The target is a SLAP domain-containing protein from Allobacillus, and the binder is a helical minibinder of 66 residues.

Target sequence: MKVILSIAVGGNKVQQLLYHSAWNKQVDSTLDQQIQKAYIQTRDDEDQVIVPLRQAVNHKGDYLLTVLLHNRKQQTLNLSTVHLSVSSPNFKANQQQFSSAEWSIAPMTSAPWTFIFSQANYSGELTDDVSNLTIDITSFESN

Starting binder sequence: MEELLRRYKEGLNAFFDENPNASEDEVEQLGDQLSVNLKTRFPEVSRDEFYRVFLQAKEEVLRERS

This is the structural model for those sequences.
């Protein structure tokens, strides 16, 4: 009886890791392992909502920040309305409204994602090392 | 370079299979997502070359799906 009740009562509202379809076919084993490790290390810390993984600059000079996002809420997170503030000793970036595209993360779902900062919204020098980045994120001002 | 093109086309086809009416902005953002994923495999390729190959992949995929 208790085992059956534990199963029914213990129905899992567990955070899940689910890649966007475009990521599923293209992530290499090294990045996949990095994402899996970051997920396991941070899944249970409800205050941790964003984990930096990589950074780069694209052909237009935009700053690309690849993160693991944890949507800890029971509602869909719309990625186009996120505000990010990123800093390290020699680098700063700050941007709202990252895209007009309707990219989203399901409730209680973690996923990797790359935020694209326009050239005007960052300054300073990038390194390959993201461990010194401080990131502040808000999903919606009006929620 | 043929491998980079193939991988971009694979990602674009997978995306269009699930999002057949994707906007130009969505496709461009996909290109940037794919380049981050591919950088580890092609570390010597410049950012301009990534974009050039992406544009070629996009053209070929759209033609093949029309």
């Amino acid at each position: 009886m208790k085992v059956i009740l534990s199963i029914a009562v213990g129905g899992n509202k567990v955070q899940q890791l689910l890649y966007h379809s475009a990521w599923n076919k293209q992530v290499d084993s090294t990045l996949d392992q990095q994402i899996q490790k970051a997920y396991i290390q941070t899944r249970d810390d409800e205050d941790q909502v964003i984990v930096p993984l990589r950074q780069a600059v694209n052909h237009k000079g935009d700053y690309l920040l690849t993160v693991l996002l944890h949507n800890r809420k029971q509602q869909t997170l719309n990625l186009s309305t996120v505000h990010l503030s990123v800093s390290s000793p020699n680098f700063k970036a700050n941007q709202q409204q990252f895209s007009s595209a309707e990219w989203s993360i399901a409730p209680m779902t973690s996923a990797p994602w790359t935020f694209i900062f326009s050239q005007a919204n960052y300054s300073g020098e990038l390194t390959d090392d993201v461990s010194n980045l401080t990131i502040d994120i808000t999903s919606f001002e009006s929620n | 370079m043929e491998e980079l093109l193939r991988r971009y086309k694979e990602g674009l086809n997978a995306f269009f299979d699930e999002n057949p009416n994707a906007s130009e902005d969505e496709v461009e953002q996909l290109g940037d997502q794919l380049s981050v994923n591919l950088k580890t495999r092609f570390p010597e390729v410049s950012r301009d070359e990534f974009y050039r190959v992406f544009l070629q992949a996009k053209e070929e995929v759209l033609r093949e799906r029309s």

The target's site includes a loop from His20 to Asp28, strands bearing Arg54, Asn58, Leu64, Thr114 and Ile116, and a loop from Ser100 to Glu102.

All structures and binding changes here are computed predictions, not experimental observations. Each variant is made from the template, the best binder so far, which is initially the starting sequence.

## Variant 1: positions 25, 26 and 37

Problem: What follows from changing aspartate 25 to leucine, glutamate 26 to tryptophan and asparagine 37 to aspartate, all in binder helix 2?

Solution: The combination is predicted to impair binding. Neither this variant nor the template can be placed reliably on the target, so contacts offer no explanation.

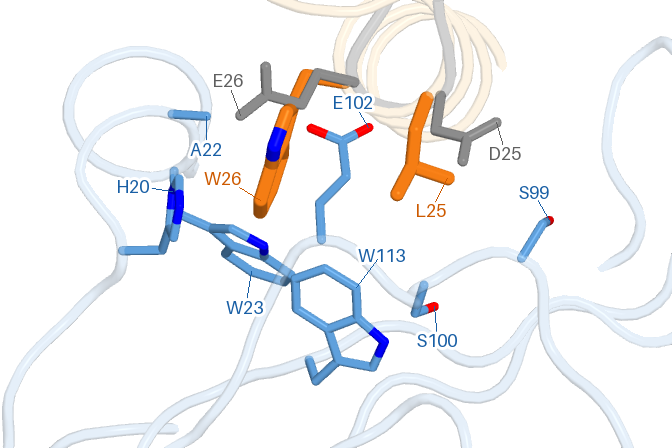
Glutamate 26 to tryptophan and aspartate 25 to leucine near target Trp23 and Glu102, with the old binder overlaid on the new pose (old side chains gray, new ones orange, target residues blue). Dashes in these pictures mark polar contacts in a single prediction; the description keeps to bonds found in a majority of the models.

## Variant 2: positions 29, 41 and 47

Problem: How does the binder respond to glutamine 29 to lysine and arginine 41 to leucine in helix 2, with arginine 47 to methionine in helix 3?

Solution: Predicted affinity stays about the same. The binding arrangement remains uncertain.

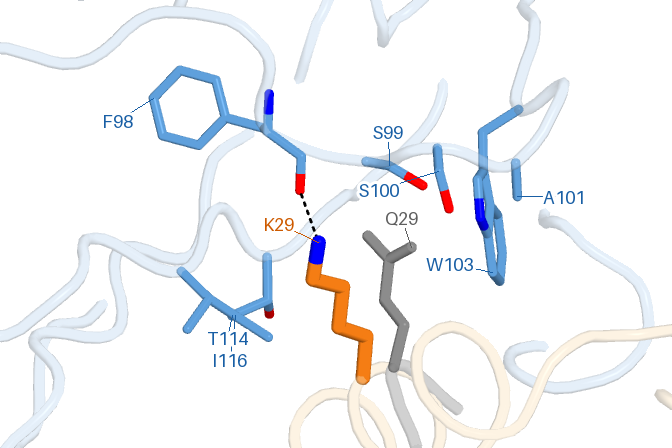
Glutamine 29 to lysine near target Ser100, Thr114 and Ile116.

## Variant 3: positions 11, 41 and 51

Problem: What about one change per helix: glycine 11 to glutamine, arginine 41 to tyrosine and tyrosine 51 to asparagine?

Solution: Together they are expected to hurt. Again, there is no dependable interface to show why.

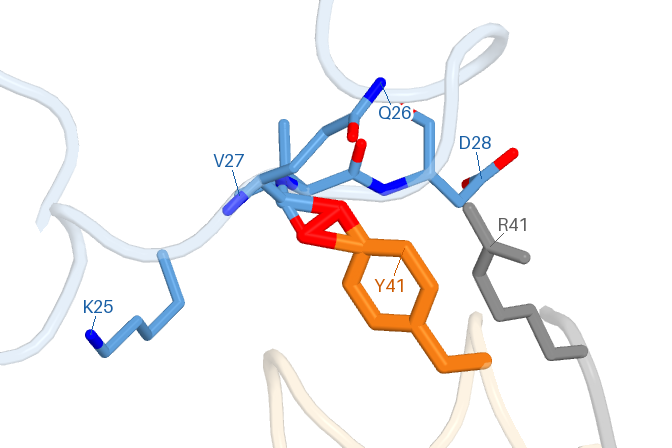
Arginine 41 to tyrosine beside target Lys25 through Asp28.

## Variant 4: positions 19, 38 and 47

Problem: What comes of asparagine 19 to phenylalanine in a loop, leucine 38 to methionine in helix 2 and arginine 47 to alanine in helix 3?

Solution: Predicted affinity increases greatly, and all three changes enter the template. The binder now takes a well-defined position, with Phe19 against target Glu102, Met38 against target Gln26 and Ala47 against target Asn58. These nonpolar side chains may fit the surface better, but none can be credited individually.

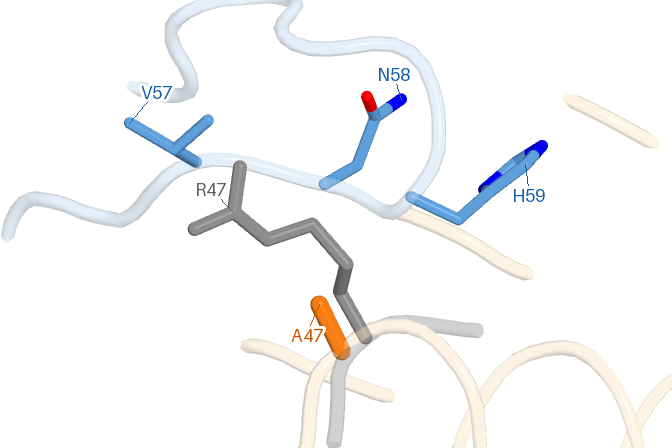
Arginine 47 to alanine beside target Val57, Asn58 and His59.

## Variant 5: position 11

Problem: What does glycine 11 to tyrosine do in helix 1?

Solution: It is predicted to be strongly deleterious. Gly11 only grazes target Ala22, and with Tyr11 the binder's placement becomes uncertain. There is probably too little room for a ring between helix and target loop.

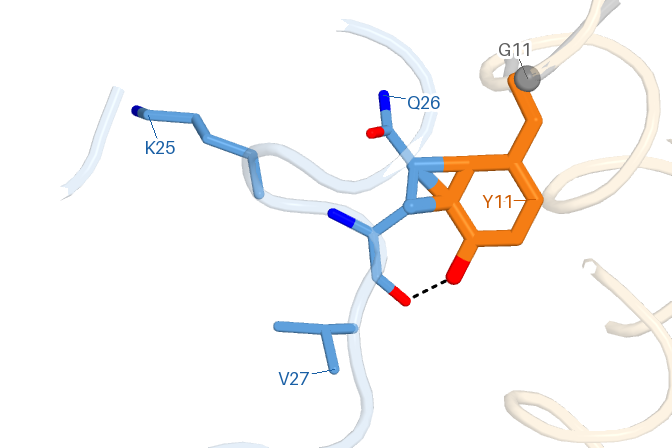
Glycine 11 to tyrosine near target Lys25, Gln26 and Val27.

## Variant 6: positions 36, 38 and 41

Problem: How do valine 36 to aspartate, methionine 38 to serine and arginine 41 to histidine fare in helix 2?

Solution: They are predicted to impair binding. Asp36 trades valine's packing against target Arg54 for a salt bridge, Ser38 loses most contact with target Gln26, and His41 settles against target Asp28. Binder Arg7 and Glu10 also lose their hydrogen bonds to target Gln26. These losses may outweigh the new charge pair.

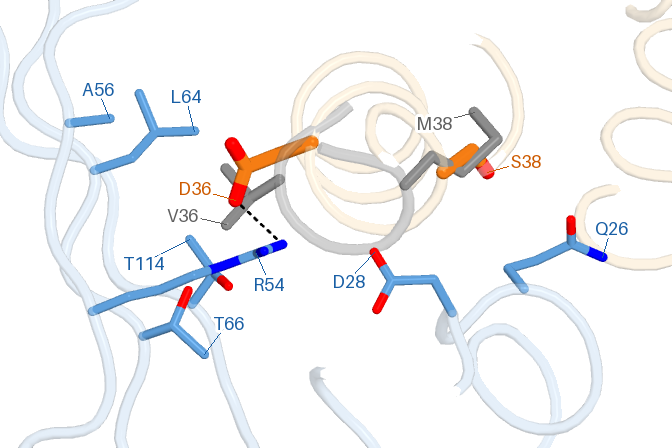
Valine 36 to aspartate and methionine 38 to serine, with target Gln26, Arg54 and Leu64.

## Variant 7: position 26

Problem: What is the effect of glutamate 26 to glutamine in binder helix 2?

Solution: The change is expected to help, and it joins the template. Glutamate lies at the fringe of target Glu102, while glutamine brushes both that residue and target Trp23. Removing a negative charge near another plausibly relieves repulsion, although binder Gln33 loses a hydrogen bond to target Trp23.

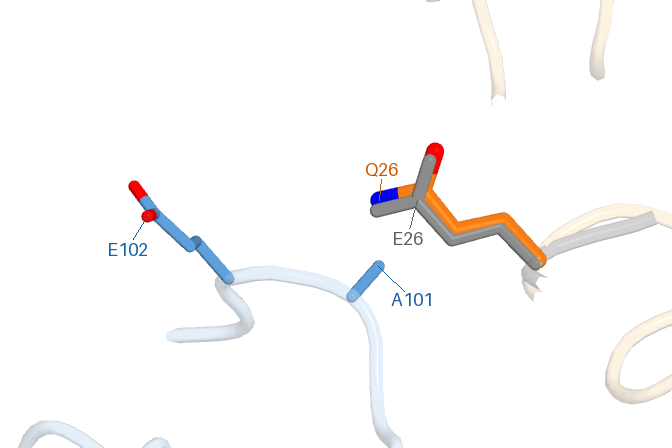
Glutamate 26 to glutamine near target Ala101 and Glu102.

## Variant 8: a ring at position 34

Problem: What happens with leucine 34 to tryptophan in helix 2?

Solution: It is predicted to be neutral, so leucine stays. Leu34 rests against target Lys25 and Gln26. Trp34 keeps the latter contact and hydrogen-bonds to the backbone of target Ala22, but binder Arg7 and Glu10 lose their side-chain bonds to target Gln26. Gains and losses may cancel.

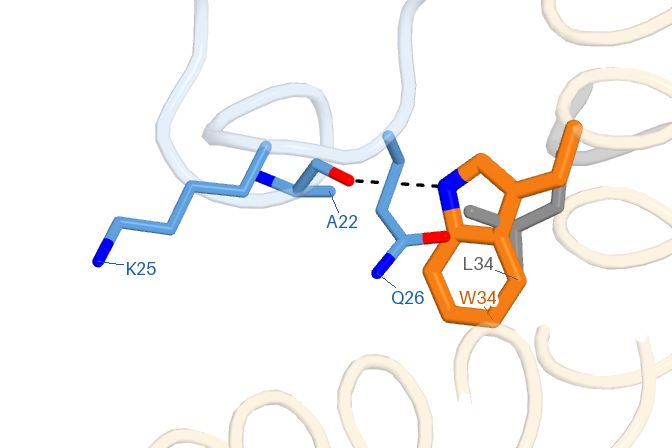
Leucine 34 to tryptophan beside target Ala22, Lys25 and Gln26.

## Variant 9: positions 29, 37 and 40

Problem: Helix 2 receives glutamine 29 to glutamate, asparagine 37 to leucine and threonine 40 to histidine. What results?

Solution: Predicted affinity decreases sharply. Leu37 cannot make asparagine's hydrogen bond to the backbone of target Lys25. His40 exchanges threonine's side-chain bond to target Asp28 for one to target Arg54, and Glu29 adds a bond to target Ser100. Leucine or histidine may fit poorly against the target loop, but their effects cannot be separated.

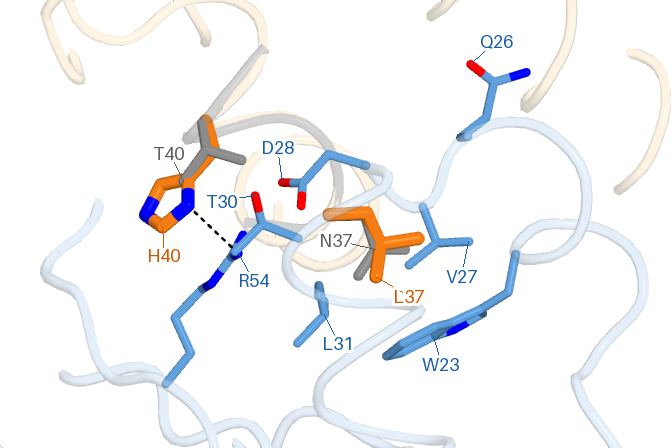
Asparagine 37 to leucine and threonine 40 to histidine, with target Trp23, Asp28 and Arg54.

## Variant 10: a charge at position 34

Problem: How does leucine 34 to aspartate compare with the template?

Solution: Little difference in binding is predicted. Asp34 leaves target Lys25 and Gln26 to touch target Val27 and hydrogen-bond to target Asn24, while helix 1 contacts rearrange. This largely polar stretch of loop seems to accommodate very different side chains.

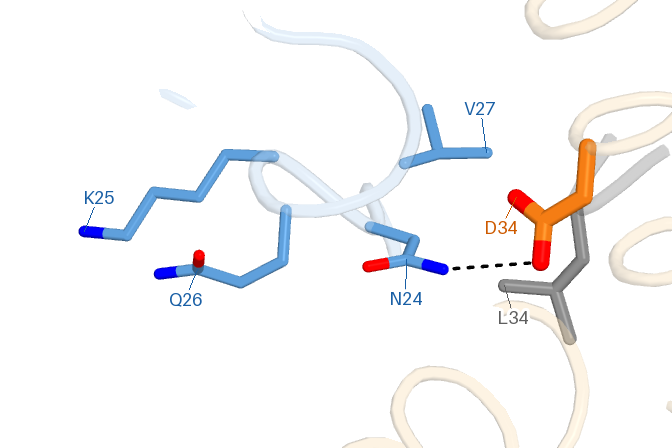
Leucine 34 to aspartate beside target Asn24 through Val27.

## Variant 11: position 37

Problem: What does asparagine 37 to glycine do in helix 2?

Solution: The change is predicted to be neutral and is not kept. The hydrogen bond to target Lys25 and the contact with target Val27 disappear, but the backbone-to-backbone bond with target Asp28 survives. The asparagine side chain therefore appears dispensable.

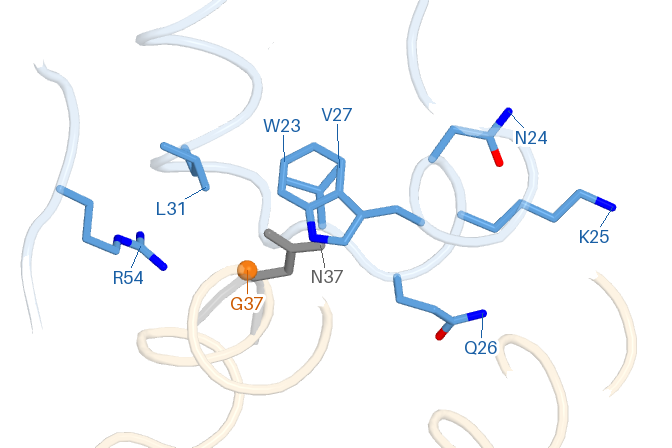
Asparagine 37 to glycine near target Trp23, Lys25 and Val27.

## Variant 12: positions 37, 41 and 51

Problem: What follows from asparagine 37 to leucine and arginine 41 to serine in helix 2, plus tyrosine 51 to phenylalanine in helix 3?

Solution: This set is expected to hurt badly. Leu37 lies against target Trp23 and Gln26 without the bond to target Lys25, Ser41 nearly loses arginine's contact with target Asp28, and Phe51 still meets target His59. Both variants carrying Leu37 fare poorly, whereas glycine is tolerated. That suggests an awkward fit for leucine more than a missing bond, though it is never tested alone.

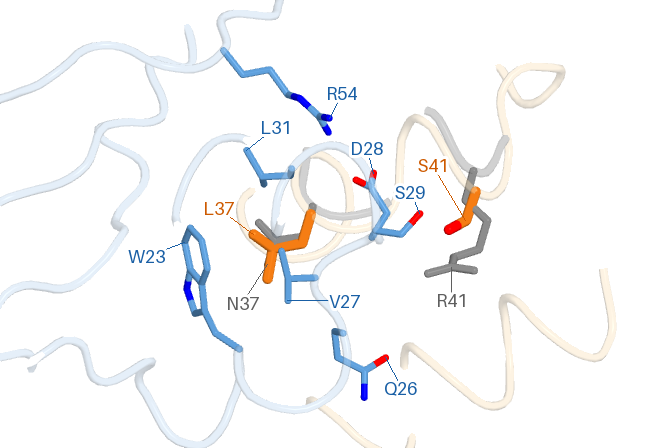
Asparagine 37 to leucine and arginine 41 to serine, with target Trp23, Gln26 and Asp28.

## Variant 13: position 10

Problem: What is the effect of glutamate 10 to leucine in helix 1?

Solution: A large decrease in affinity is predicted. Glu10 hydrogen-bonds to target Gln26, which nonpolar leucine only skims. Binder Phe15 and Gln33 also lose contact with target Ala22 and Trp23, respectively. Because some neutral variants lose the Glu10 bond too, this wider loosening may contribute.

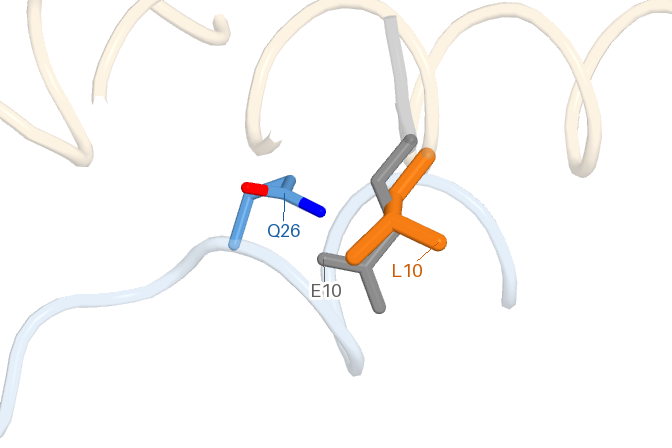
Glutamate 10 to leucine beside target Gln26.

## Variant 14: position 18

Problem: How does glutamate 18 to glutamine fare in helix 1?

Solution: It is predicted to impair binding severely. Gln18 retains the hydrogen bond to target Ser21 but no longer rests against target Ala22. A charged carboxylate may accept that bond more strongly than an amide, though the contacts do not fully explain so large an effect.

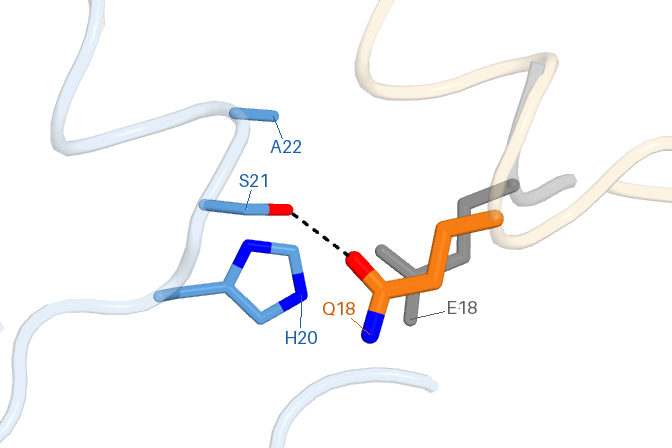
Glutamate 18 to glutamine beside target His20, Ser21 and Ala22.

## Variant 15: position 36

Problem: What happens with valine 36 to serine in helix 2?

Solution: Predicted affinity falls steeply. Val36 nestles against target Arg54 and Leu64, and its backbone hydrogen-bonds to that arginine. With serine, no reliable binding arrangement emerges. As aspartate also appears here in a poorer variant, this patch probably prefers a nonpolar side chain.

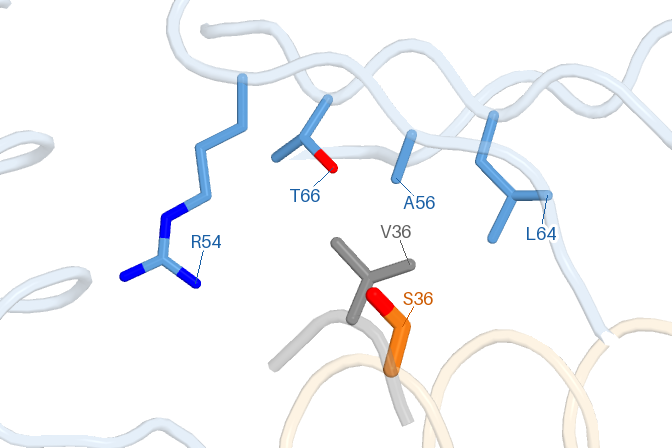
Valine 36 to serine near target Arg54, Ala56 and Leu64.

## Variant 16: position 40

Problem: What comes of threonine 40 to glycine in helix 2?

Solution: The change is predicted to improve binding, and the template takes it up. Gly40 keeps the backbone hydrogen bond to target Asp28, while giving up threonine's side-chain bond to it and the contact with target Thr30. Lost contacts do not explain a gain, but glycine may let the backbone settle more comfortably.

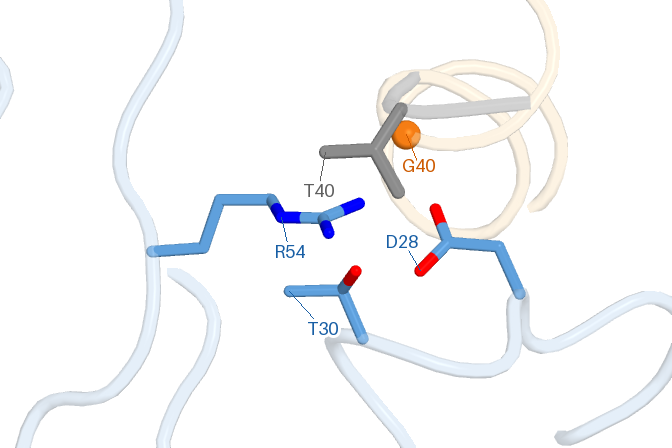
Threonine 40 to glycine near target Asp28, Thr30 and Arg54.

## Variant 17: position 38

Problem: What does methionine 38 to tryptophan do in helix 2?

Solution: Predicted affinity is essentially unchanged, and methionine stays. The ring extends contact from target Gln26 to target Val27 and Asp28, but binder Arg7 and Glu10 lose their bonds to that glutamine, perhaps offsetting the gain.

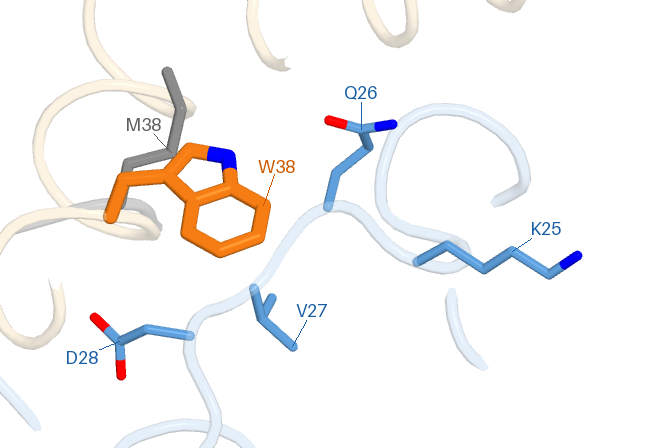
Methionine 38 to tryptophan beside target Gln26, Val27 and Asp28.

## Variant 18: position 35

Problem: How does serine 35 to leucine fare in helix 2?

Solution: It is predicted to be neutral and is not kept. Serine only brushes target Leu64, and leucine adds a glancing contact with target Ala56, while binder Gln33 loses its bond to target Thr114. The position seems too peripheral to bury much nonpolar surface.

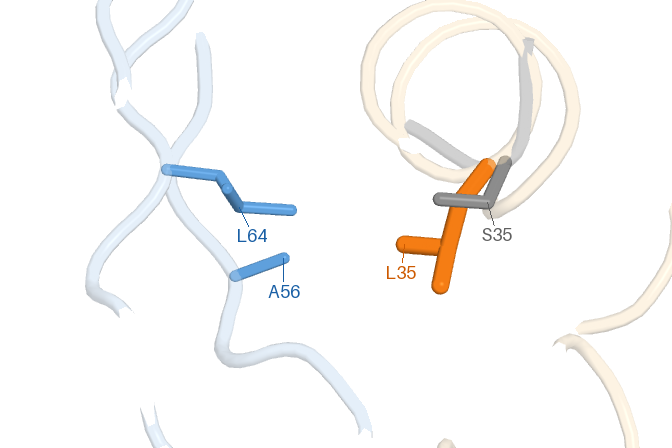
Serine 35 to leucine near target Ala56 and Leu64.

## The overall picture

Variant 16 is the best design, with predicted binding far better than that of the start. It carries asparagine 19 to phenylalanine, glutamate 26 to glutamine, leucine 38 to methionine, threonine 40 to glycine and arginine 47 to alanine.

Final binder sequence: MEELLRRYKEGLNAFFDEFPNASEDQVEQLGDQLSVNMKGRFPEVSADEFYRVFLQAKEEVLRERS

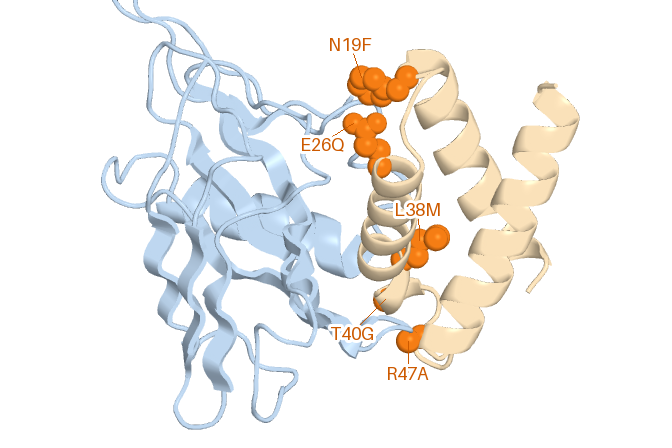
The final complex, with the target pale blue, the binder pale orange and side chains that differ from the start as orange spheres.

Along the target loop from His20 to Asp28, the predictions favor hydrogen-bonding groups interspersed with nonpolar ones. Binder Glu18 bonds to target Ser21, and binder Arg7 and Glu10 to target Gln26. Binder Phe15 and Phe19 cover target Ala22, and binder Leu30 meets target Trp23.

Helix 2 carries much of the remaining interface. The favored design places nonpolar Val36 against target Arg54 and Leu64, while binder Asp32 and Gln33 bond to target Asn58 and Thr114, respectively. The binder backbone holds target Asp28, with asparagine or glycine at position 37 and glycine at 40. Uncharged glutamine is preferred to glutamate at binder position 26. From helix 3, Ala47 and Tyr51 rest against target Asn58 and His59.

Binder positions 34, 35 and 38 accept larger side chains without predicted gain. The predictions argue against bulk at 11, polar residues at 36, leucine at 10, glutamine at 18 and, less certainly, leucine at 37.